The binder covers a patch of strands and neighbouring loops on HisH, a subunit of imidazole glycerol phosphate synthase. A tryptophan and a phenylalanine on the strands offer broad nonpolar faces, and around them lie tyrosines, charged side chains and backbone groups available for hydrogen bonding. All structures and binding outcomes described here are computed, and none has been checked by experiment.

Target sequence: MIAIIDYGMGNIRSVEQALKYIGAAYIVTSDKEEIFRSDGVILPGVGAFPKAMDILEEKDLVRVLQEIGRSRKPLLGICLGMQLLFEKSEELQDCNGLSLLPGVIRKLKVPYKIPHMGWNELKKEGEIALWNGVEDGSFVYYVHSYYADCPNEIVYGISDYGVKVPGFVAKGNIYGAQFHPEKSGDIGMQMLKNFKGVVETWKSSQLSI

Starting binder, a 74-residue miniprotein: HLSPEEKARLAEELIRQFIERAREIEENAKGKSKDEVQDELQELYGETMEAMLKYGLSLKFMNRLNKLFFKLIQ

Computed backbone of the complex, before any changes:
């Protein structure tokens, strides 16, 4: 069971359709008990970082997500949801995030149009379960004005948009995609299927003594 | 449905059409902002990329299209 966090700042429908397509059992929820009972969590989002953090705080979800991140349960942040995983953001005003990943969210300062919107090549870095069946240089769909300034050791996918964009990050049980795998065609579906596999592996480990 | 040869021909045609339509956008740019021109090029790029994805065309053609697009918007 994968919990999709519904805190009112995201296009949840595309993520639901993607999970249906790959045959993943899911629940859309903001309820703490349902989230803790899940086997994996997806934190989606679009819009402004400070507003998202305000809403997460109002719904008492900041501590819930921090506990999930420390519980070894798989957690995937998508787009704004990935950015929220970091320590802080420069968007609009300095704002603390969930502090599950090291780094700061900064505005793109590039000679190209902002937002970075459209298909771009994703260069794989290192080995991670989400890369199973994903060809290096595959194209993924971006729409973002801010990016993660973070340590290289958590970066597993890079796109070029005048700067190095960490397209995919991971640390322990915590995963982040700056692109939208739910909008990235067959390659995006494969990445979500691989995340489902990570969730199933963790679920099986919980049944062990 | 398409053979590998048919896919290659489709991919070359999509790239040719992209180049032609991108040139037309740039030739008709007088009086438009840089952002307006980039919006038109972005829409064309997205349309062309979606076609390549729909027909399962190889990454080499998507990469060629990507390089052409980023050269245009530099």
């Amino acid at each position: 069971m994968i919990a999709i966090i519904d805190y009112g700042m995201g296009n949840i429908r595309s993520v639901e359709q993607a999970l249906k397509y790959i045959g993943a059992a899911y629940i859309v929820t903001s309820d703490k008990e349902e989230i803790f009972r899940s086997d994996g969590v997806i934190l989606p989002g679009v819009g402004a970082f400070p507003k998202a953090m305000d809403i997460l705080e109002e719904k008492d979800l900041v501590r819930v997500l921090q506990e999930i991140g420390r519980s070894r349960k798989p957690l995937l942040g998508i787009c704004l949801g990935m950015q929220l995983l970091f320590e802080k953001s420069e968007e609009l005003q300095d704002c603390n995030g969930l502090s599950l990943l090291p780094g700061v969210i900064r505005k793109l300062k590039v000679p190209y149009k902002i937002p970075h919107m459209g298909w771009n090549e994703l260069k794989k870095e290192g080995e991670i379960a989400l890369w199973n069946g994903v060809e290096d240089g595959s194209f993924v769909y971006y729409v973002h004005s801010y990016y993660a300034d973070c340590p290289n050791e958590i970066v597993y996918g890079i796109s070029d948009y005048g700067v190095k964009v960490p397209g995919f990050v991971a640390k322990g049980n915590i995963y982040g995609a700056q692109f939208h795998p739910e909008k990235s065609g067959d390659i995006g579906m494969q990445m979500l299927k691989n995340f489902k596999g990570v969730v199933e592996t963790w679920k099986s480990s919980q049944l062990s003594i | 449905h398409l053979s590998p040869e048919e896919k290659a021909r489709l991919a070359e045609e999509l790239i040719r059409q992209f180049i032609e339509r991108a040139r037309e956008i740039e030739e008709n740019a007088k009086g438009k902002s840089k952002d307006e021109v980039q919006d038109e090029l972005q829409e064309l790029y997205g349309e062309t990329m979606e076609a390549m994805l729909k027909y399962g065309l190889s990454l080499k053609f998507m990469n060629r299209l990507n390089k052409l697009f980023f050269k245009l918007i530099q």

The binder meets HisH with its second and third helices. On helix 2, Gln38 and Asp39 sit against target Lys113, Gln42 and Tyr45 hydrogen-bond to the target backbone, and Met49, Glu50 and Leu53 gather around target Trp119. On helix 3, Met62 and Asn66 lie against target Phe139, while Phe70 and Ile73 reach target Tyr112. Each mutant is made from, and compared with, the best design so far, called the template.

The double change E50F/M62R is predicted to be very harmful. In the template, binder Glu50 rests on target Trp119 and binder Met62 on target Phe139, whereas the mutant cannot be placed on HisH with confidence. A bulky ring may crowd the tryptophan, or a charged arginine may suit the phenylalanine poorly, but the two effects cannot be separated here. The starting design remains the template.

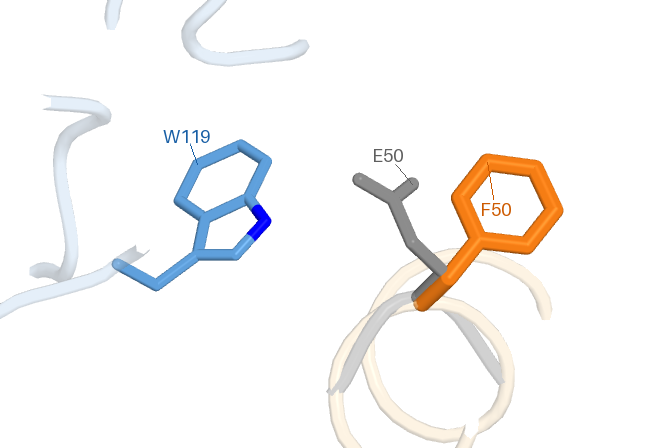
E50F beside target Trp119, with the mutant laid onto the template's pose, the old side chain in gray, the new one in orange and the target in blue. These views use one predicted model apiece and draw its polar contacts as dashes; a bond that most other predictions lack is treated as absent in the text.

M49I, on helix 2, is predicted to strengthen binding. Isoleucine lies against target Trp119 and Phe139 just as methionine does, and elsewhere binder Asn66 gains a hydrogen bond to target Asn120. Since position 49 keeps the same partners, its contacts alone do not explain the gain. Isoleucine has about the volume of methionine with less flexibility, so it may fill the same space at a smaller cost in lost motion. This mutant becomes the template.

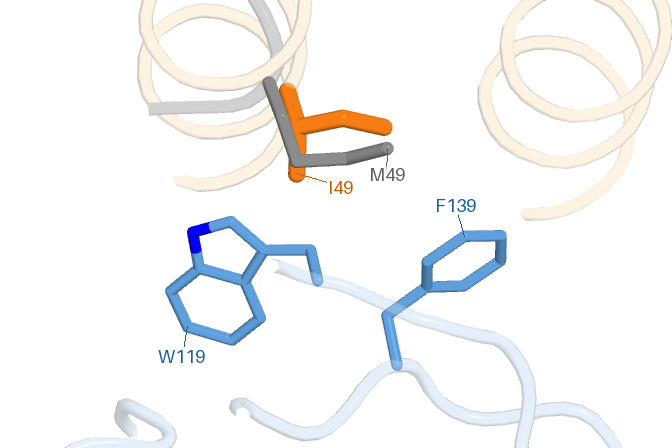
M49I with target Trp119 and Phe139.

The mutant E43K/I49H is far inferior by the score. Binder Glu43 has no lasting contact with the target, while Ile49 touches both Trp119 and Phe139, and with both replaced no reliable bound arrangement emerges. A polar imidazole in a nonpolar site is a plausible cause, although the charge reversal at position 43 could also contribute. Neither change is kept.

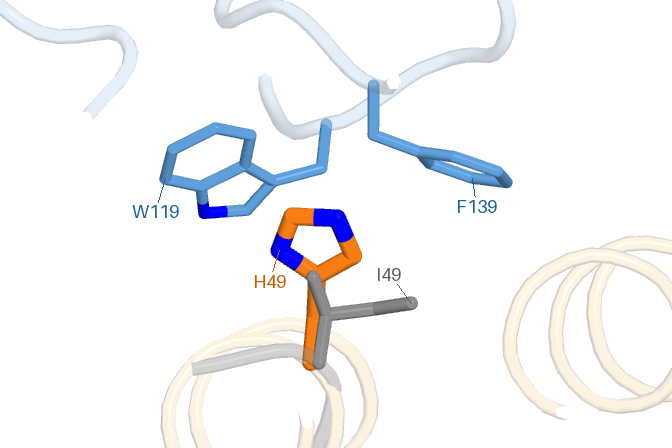
I49H near target Trp119 and Phe139, overlaid on the template's pose.

On helix 3, I73Y is predicted to weaken binding greatly. The template's Ile73, near the end of the binder chain, leans on Tyr112 in a target loop. With tyrosine there, the binder's position becomes uncertain. The longer, rigid ring and its hydroxyl may be hard to accommodate where a compact aliphatic group fits, and Ile73 stays.

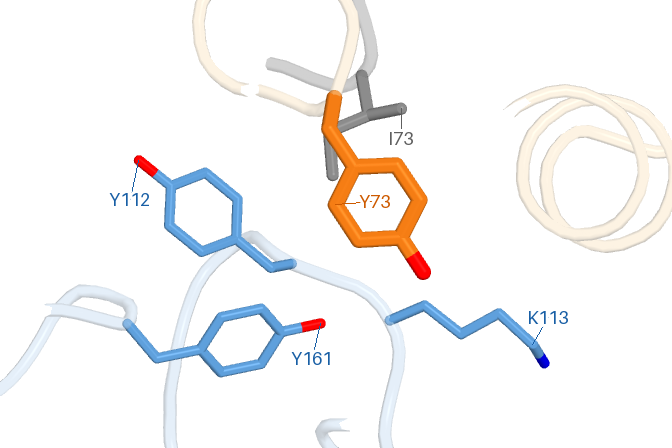
I73Y with target Tyr112, Lys113 and Tyr161.

M62K is predicted to be harmful. Lysine still lies against target Phe139, as the binder's methionine does, so the contact survives with different chemistry. Its methylene groups can imitate part of methionine, but the chain ends in a charge that prefers water. This spot on the ring seems to favor a neutral partner, and the template keeps Met62.

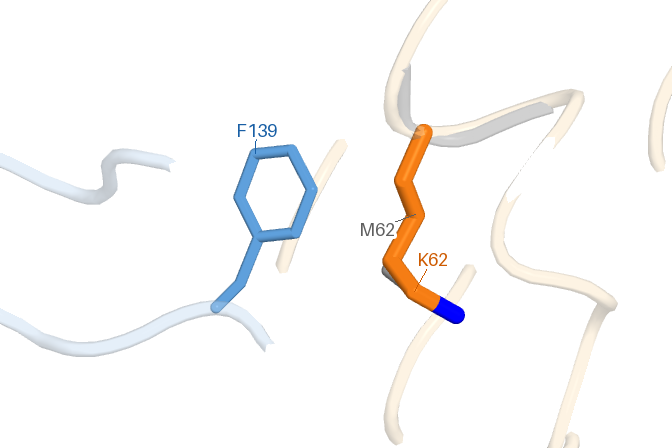
M62K next to target Phe139.

By the score, I49V is far inferior. Binder Ile49 spans target Trp119 and Phe139, and the valine mutant yields no dependable model of the complex. Valine shares isoleucine's branch near the backbone but is one carbon smaller, so it may fall short of filling the space by the two rings. Branching alone is apparently not enough, and Ile49 is retained.

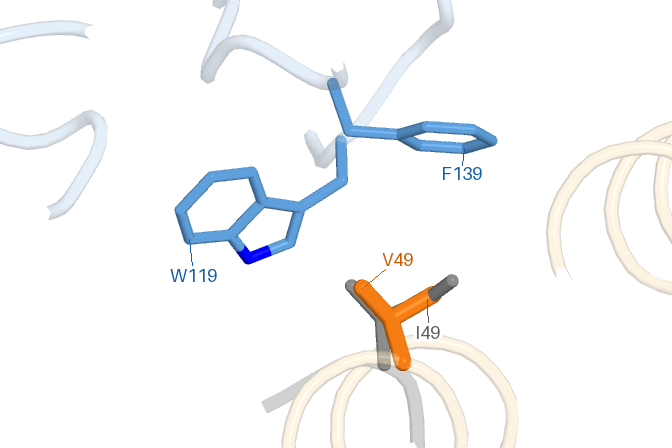
I49V with target Trp119 and Phe139.

The change E50L is predicted to weaken binding sharply. In the current template, binder Glu50 both rests against target Trp119 and hydrogen-bonds to it, and without it the binding mode is unresolved. Leucine could supply nonpolar surface, but its side chain cannot accept a hydrogen bond. Tryptophan has a polar NH as well as a greasy face, and the result suggests that satisfying this group matters. Glu50 stays.

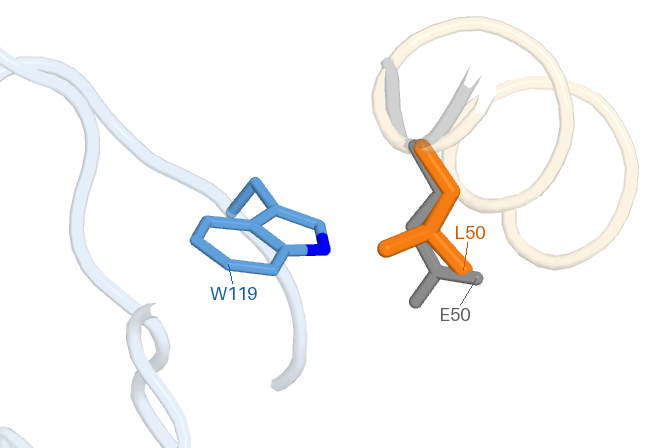
E50L beside target Trp119, shown on the template's pose.

Together, M62R/F70W are predicted to be very harmful. Binder Met62 covers target Phe139, and binder Phe70 nestles among target Tyr112, Asn120 and Tyr161, but the mutant has no trustworthy placement. The earlier lysine result makes a positive charge at position 62 suspect, and tryptophan may be too large for position 70. Neither change is tested alone, so the blame cannot be divided, and both are dropped.

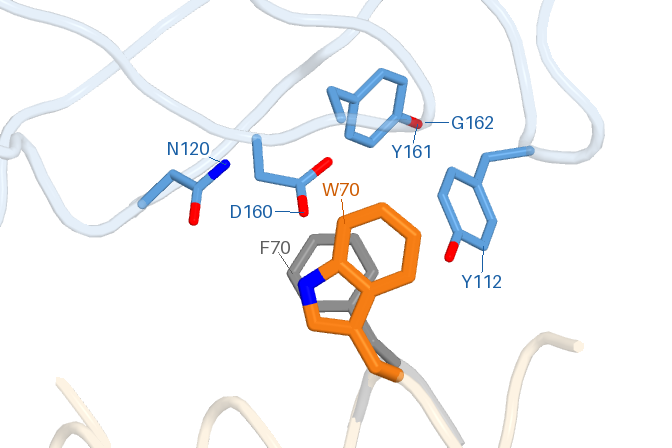
F70W among target Tyr112, Asn120, Asp160 and Tyr161, laid onto the template's pose.

Q42W gives a mutant that is far inferior by the score. Binder Gln42 hydrogen-bonds to the backbone of target Met117, and with tryptophan in its place the complex is no longer modelled convincingly. A backbone group has little freedom to move toward a new partner, so such a bond depends on reach and angle. A bulky indole probably cannot reproduce the geometry of the slender amide. The template is unchanged.

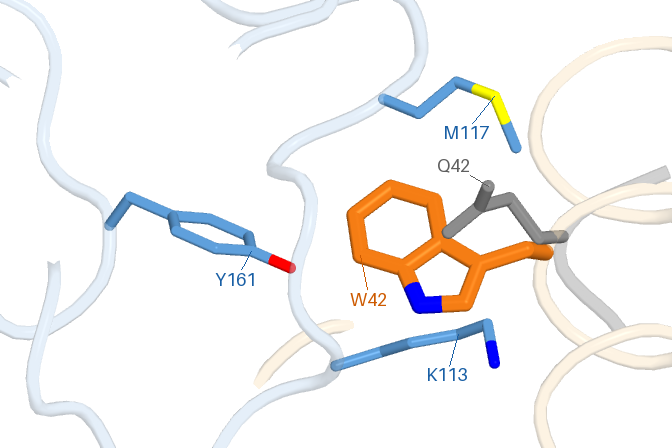
Q42W with target Lys113, Met117 and Tyr161.

F70S is predicted to weaken binding severely. The binder's phenyl ring contacts target Tyr112, Asn120 and Tyr161, and the serine mutant finds no clear position on the target. A small polar side chain would leave most of that surface uncovered, which suggests that the ring's packing is an important support for helix 3. Phe70 is kept.

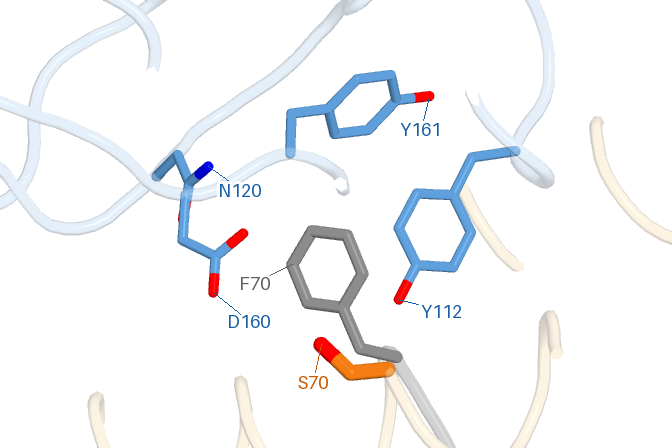
F70S with target Tyr112, Asn120, Asp160 and Tyr161, overlaid on the template's pose.

Back on helix 2, I49F is predicted to be strongly harmful. Isoleucine's contacts with target Trp119 and Phe139 give way to an uncertain complex. Aromatic residues on a target do not necessarily call for an aromatic partner, because rings need room and a suitable angle to pack together. Phenylalanine may have neither here, and the change is set aside.

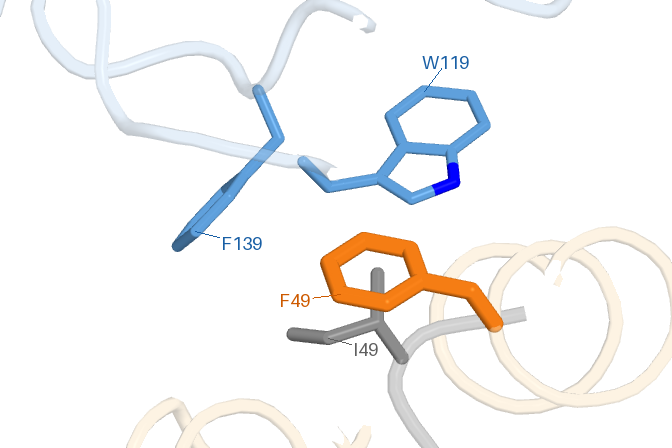
I49F beside target Trp119 and Phe139.

G46D is predicted to be helpful. Binder Gly46 only grazes target Trp119, whereas aspartate lies against that residue and hydrogen-bonds to its backbone. Further along helix 2, binder Asp35 also comes into contact with target Lys113. A short carboxylate is well suited to accepting a bond from a nearby backbone NH, and replacing glycine may steady the helix as well. The template now carries M49I and G46D.

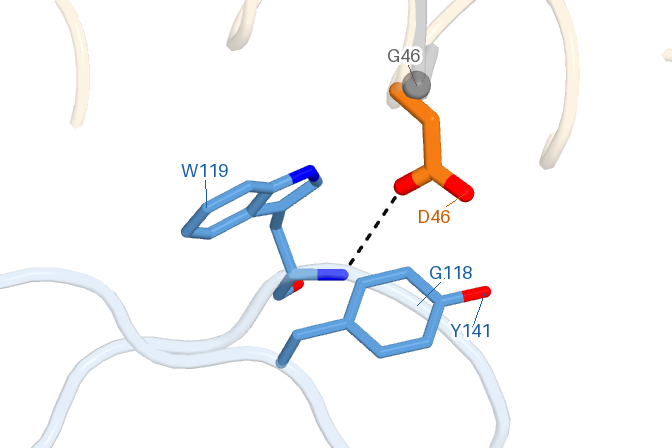
G46D with target Gly118, Trp119 and Tyr141.

At the same position, D46R is far inferior by the score. The template's aspartate holds the backbone of target Trp119, while the arginine mutant cannot be positioned reliably. Arginine is much longer, has the opposite charge and donates hydrogen bonds where aspartate accepts them. The benefit at position 46 therefore seems to involve specific chemistry, beyond simply having a side chain. Asp46 is carried forward.

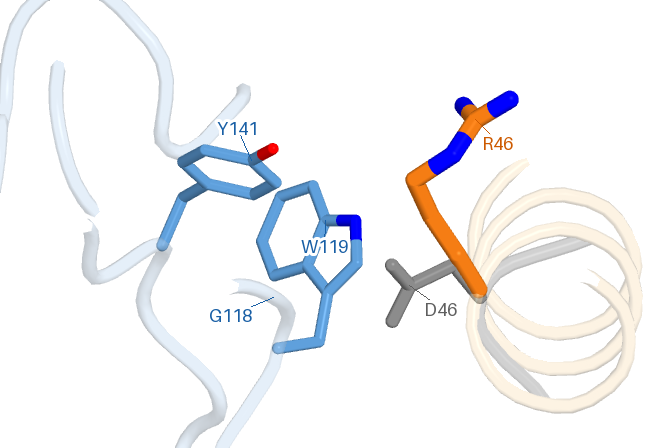
D46R near target Gly118, Trp119 and Tyr141, shown on the template's pose.

The charge reversal D35K is predicted to weaken binding greatly. Binder Asp35 touches target Lys113, which also forms a salt bridge with binder Asp39, and the mutant leaves the bound arrangement in doubt. A lysine here would bring positive charge close to the target's own, so repulsion is a likely explanation. The template keeps Asp35.

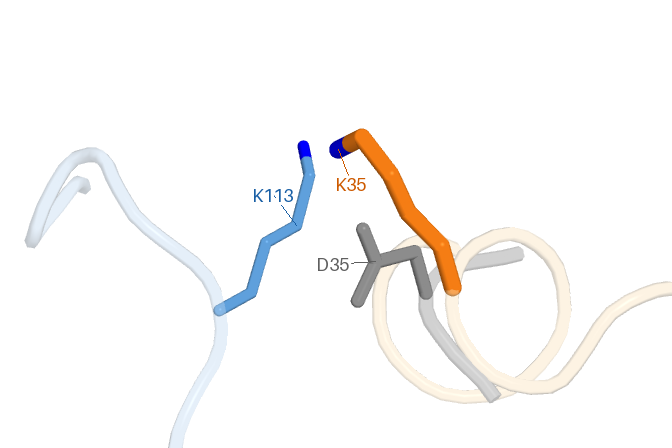
D35K beside target Lys113, laid onto the template's pose.

I49W is predicted to be very harmful. The largest side chain replaces the isoleucine that fits against target Trp119 and Phe139, and no credible complex results. Taken with the valine and phenylalanine mutants, this points to a narrow size range at binder position 49, close to the volume of isoleucine or methionine. Ile49 remains in the template.

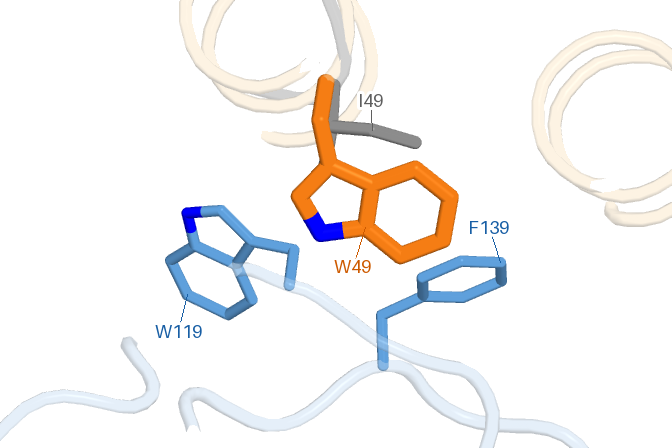
I49W with target Trp119 and Phe139, overlaid on the template's pose.

The pair L53M/N63R is predicted to strengthen binding greatly. On helix 2, Leu53 touches only target Trp119, while the longer methionine reaches Phe139 too. On helix 3, Asn63 hydrogen-bonds to target Glu121 in the starting design but merely brushes Glu121 and Phe139 in the current template. Arginine lies along both, forms a salt bridge with Glu121 and hydrogen-bonds to the backbone of target Asp136. Its charge thus finds an acidic partner, which the lysine tried at neighbouring position 62 lacks. Both changes add contacts, so neither can take the credit alone, and both are kept.

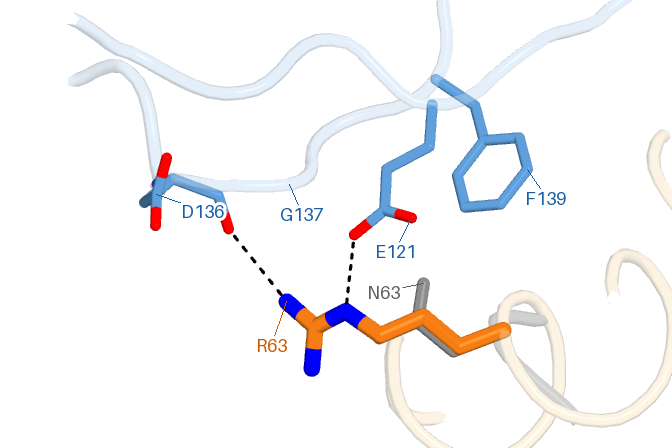
N63R with target Glu121, Asp136, Gly137 and Phe139.

The best design of the series carries G46D/M49I/L53M/N63R. It is far superior to the starting binder by the score, and its interface is predicted with confidence.

Its sequence is: HLSPEEKARLAEELIRQFIERAREIEENAKGKSKDEVQDELQELYDETIEAMMKYGLSLKFMRRLNKLFFKLIQ

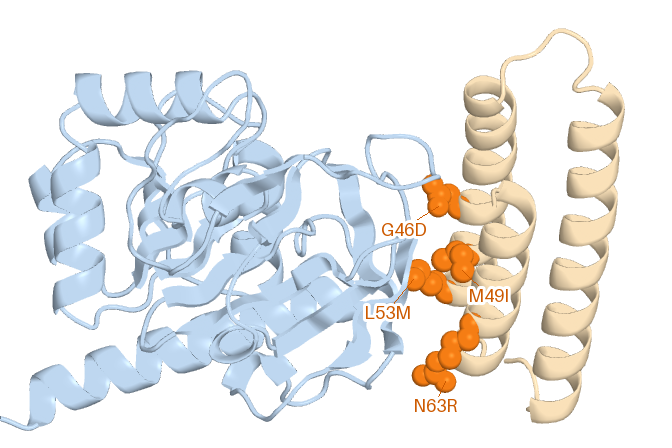
The whole final complex, with HisH in pale blue, the binder in pale orange and the side chains that differ from the start as orange spheres.

The predictions favor a binder that covers target Trp119 and Phe139 with medium-sized, nonaromatic hydrophobic side chains: isoleucine at position 49 and methionine at 62, joined in the best design by methionine at 53. Toward target Tyr112, they favor phenylalanine at binder position 70 and a compact isoleucine at 73.

Around this core, the favored polar residues each have a specific partner. Binder Gln42 bonds to the backbone of target Met117, binder Tyr45 and Asp46 to the backbone of target Trp119, and binder Glu50 to that tryptophan's side chain. Acidic residues at binder positions 35 and 39 face target Lys113, and arginine at 63, tested only together with Met53, complements target Glu121.

The predictions argue against shrinking position 49 or placing a ring there, against bulky aromatics at 42 and 73, and against a small polar residue at 70. They also disfavor giving up the hydrogen-bond acceptor at 50 and putting positive charge at 35, 46 or 62.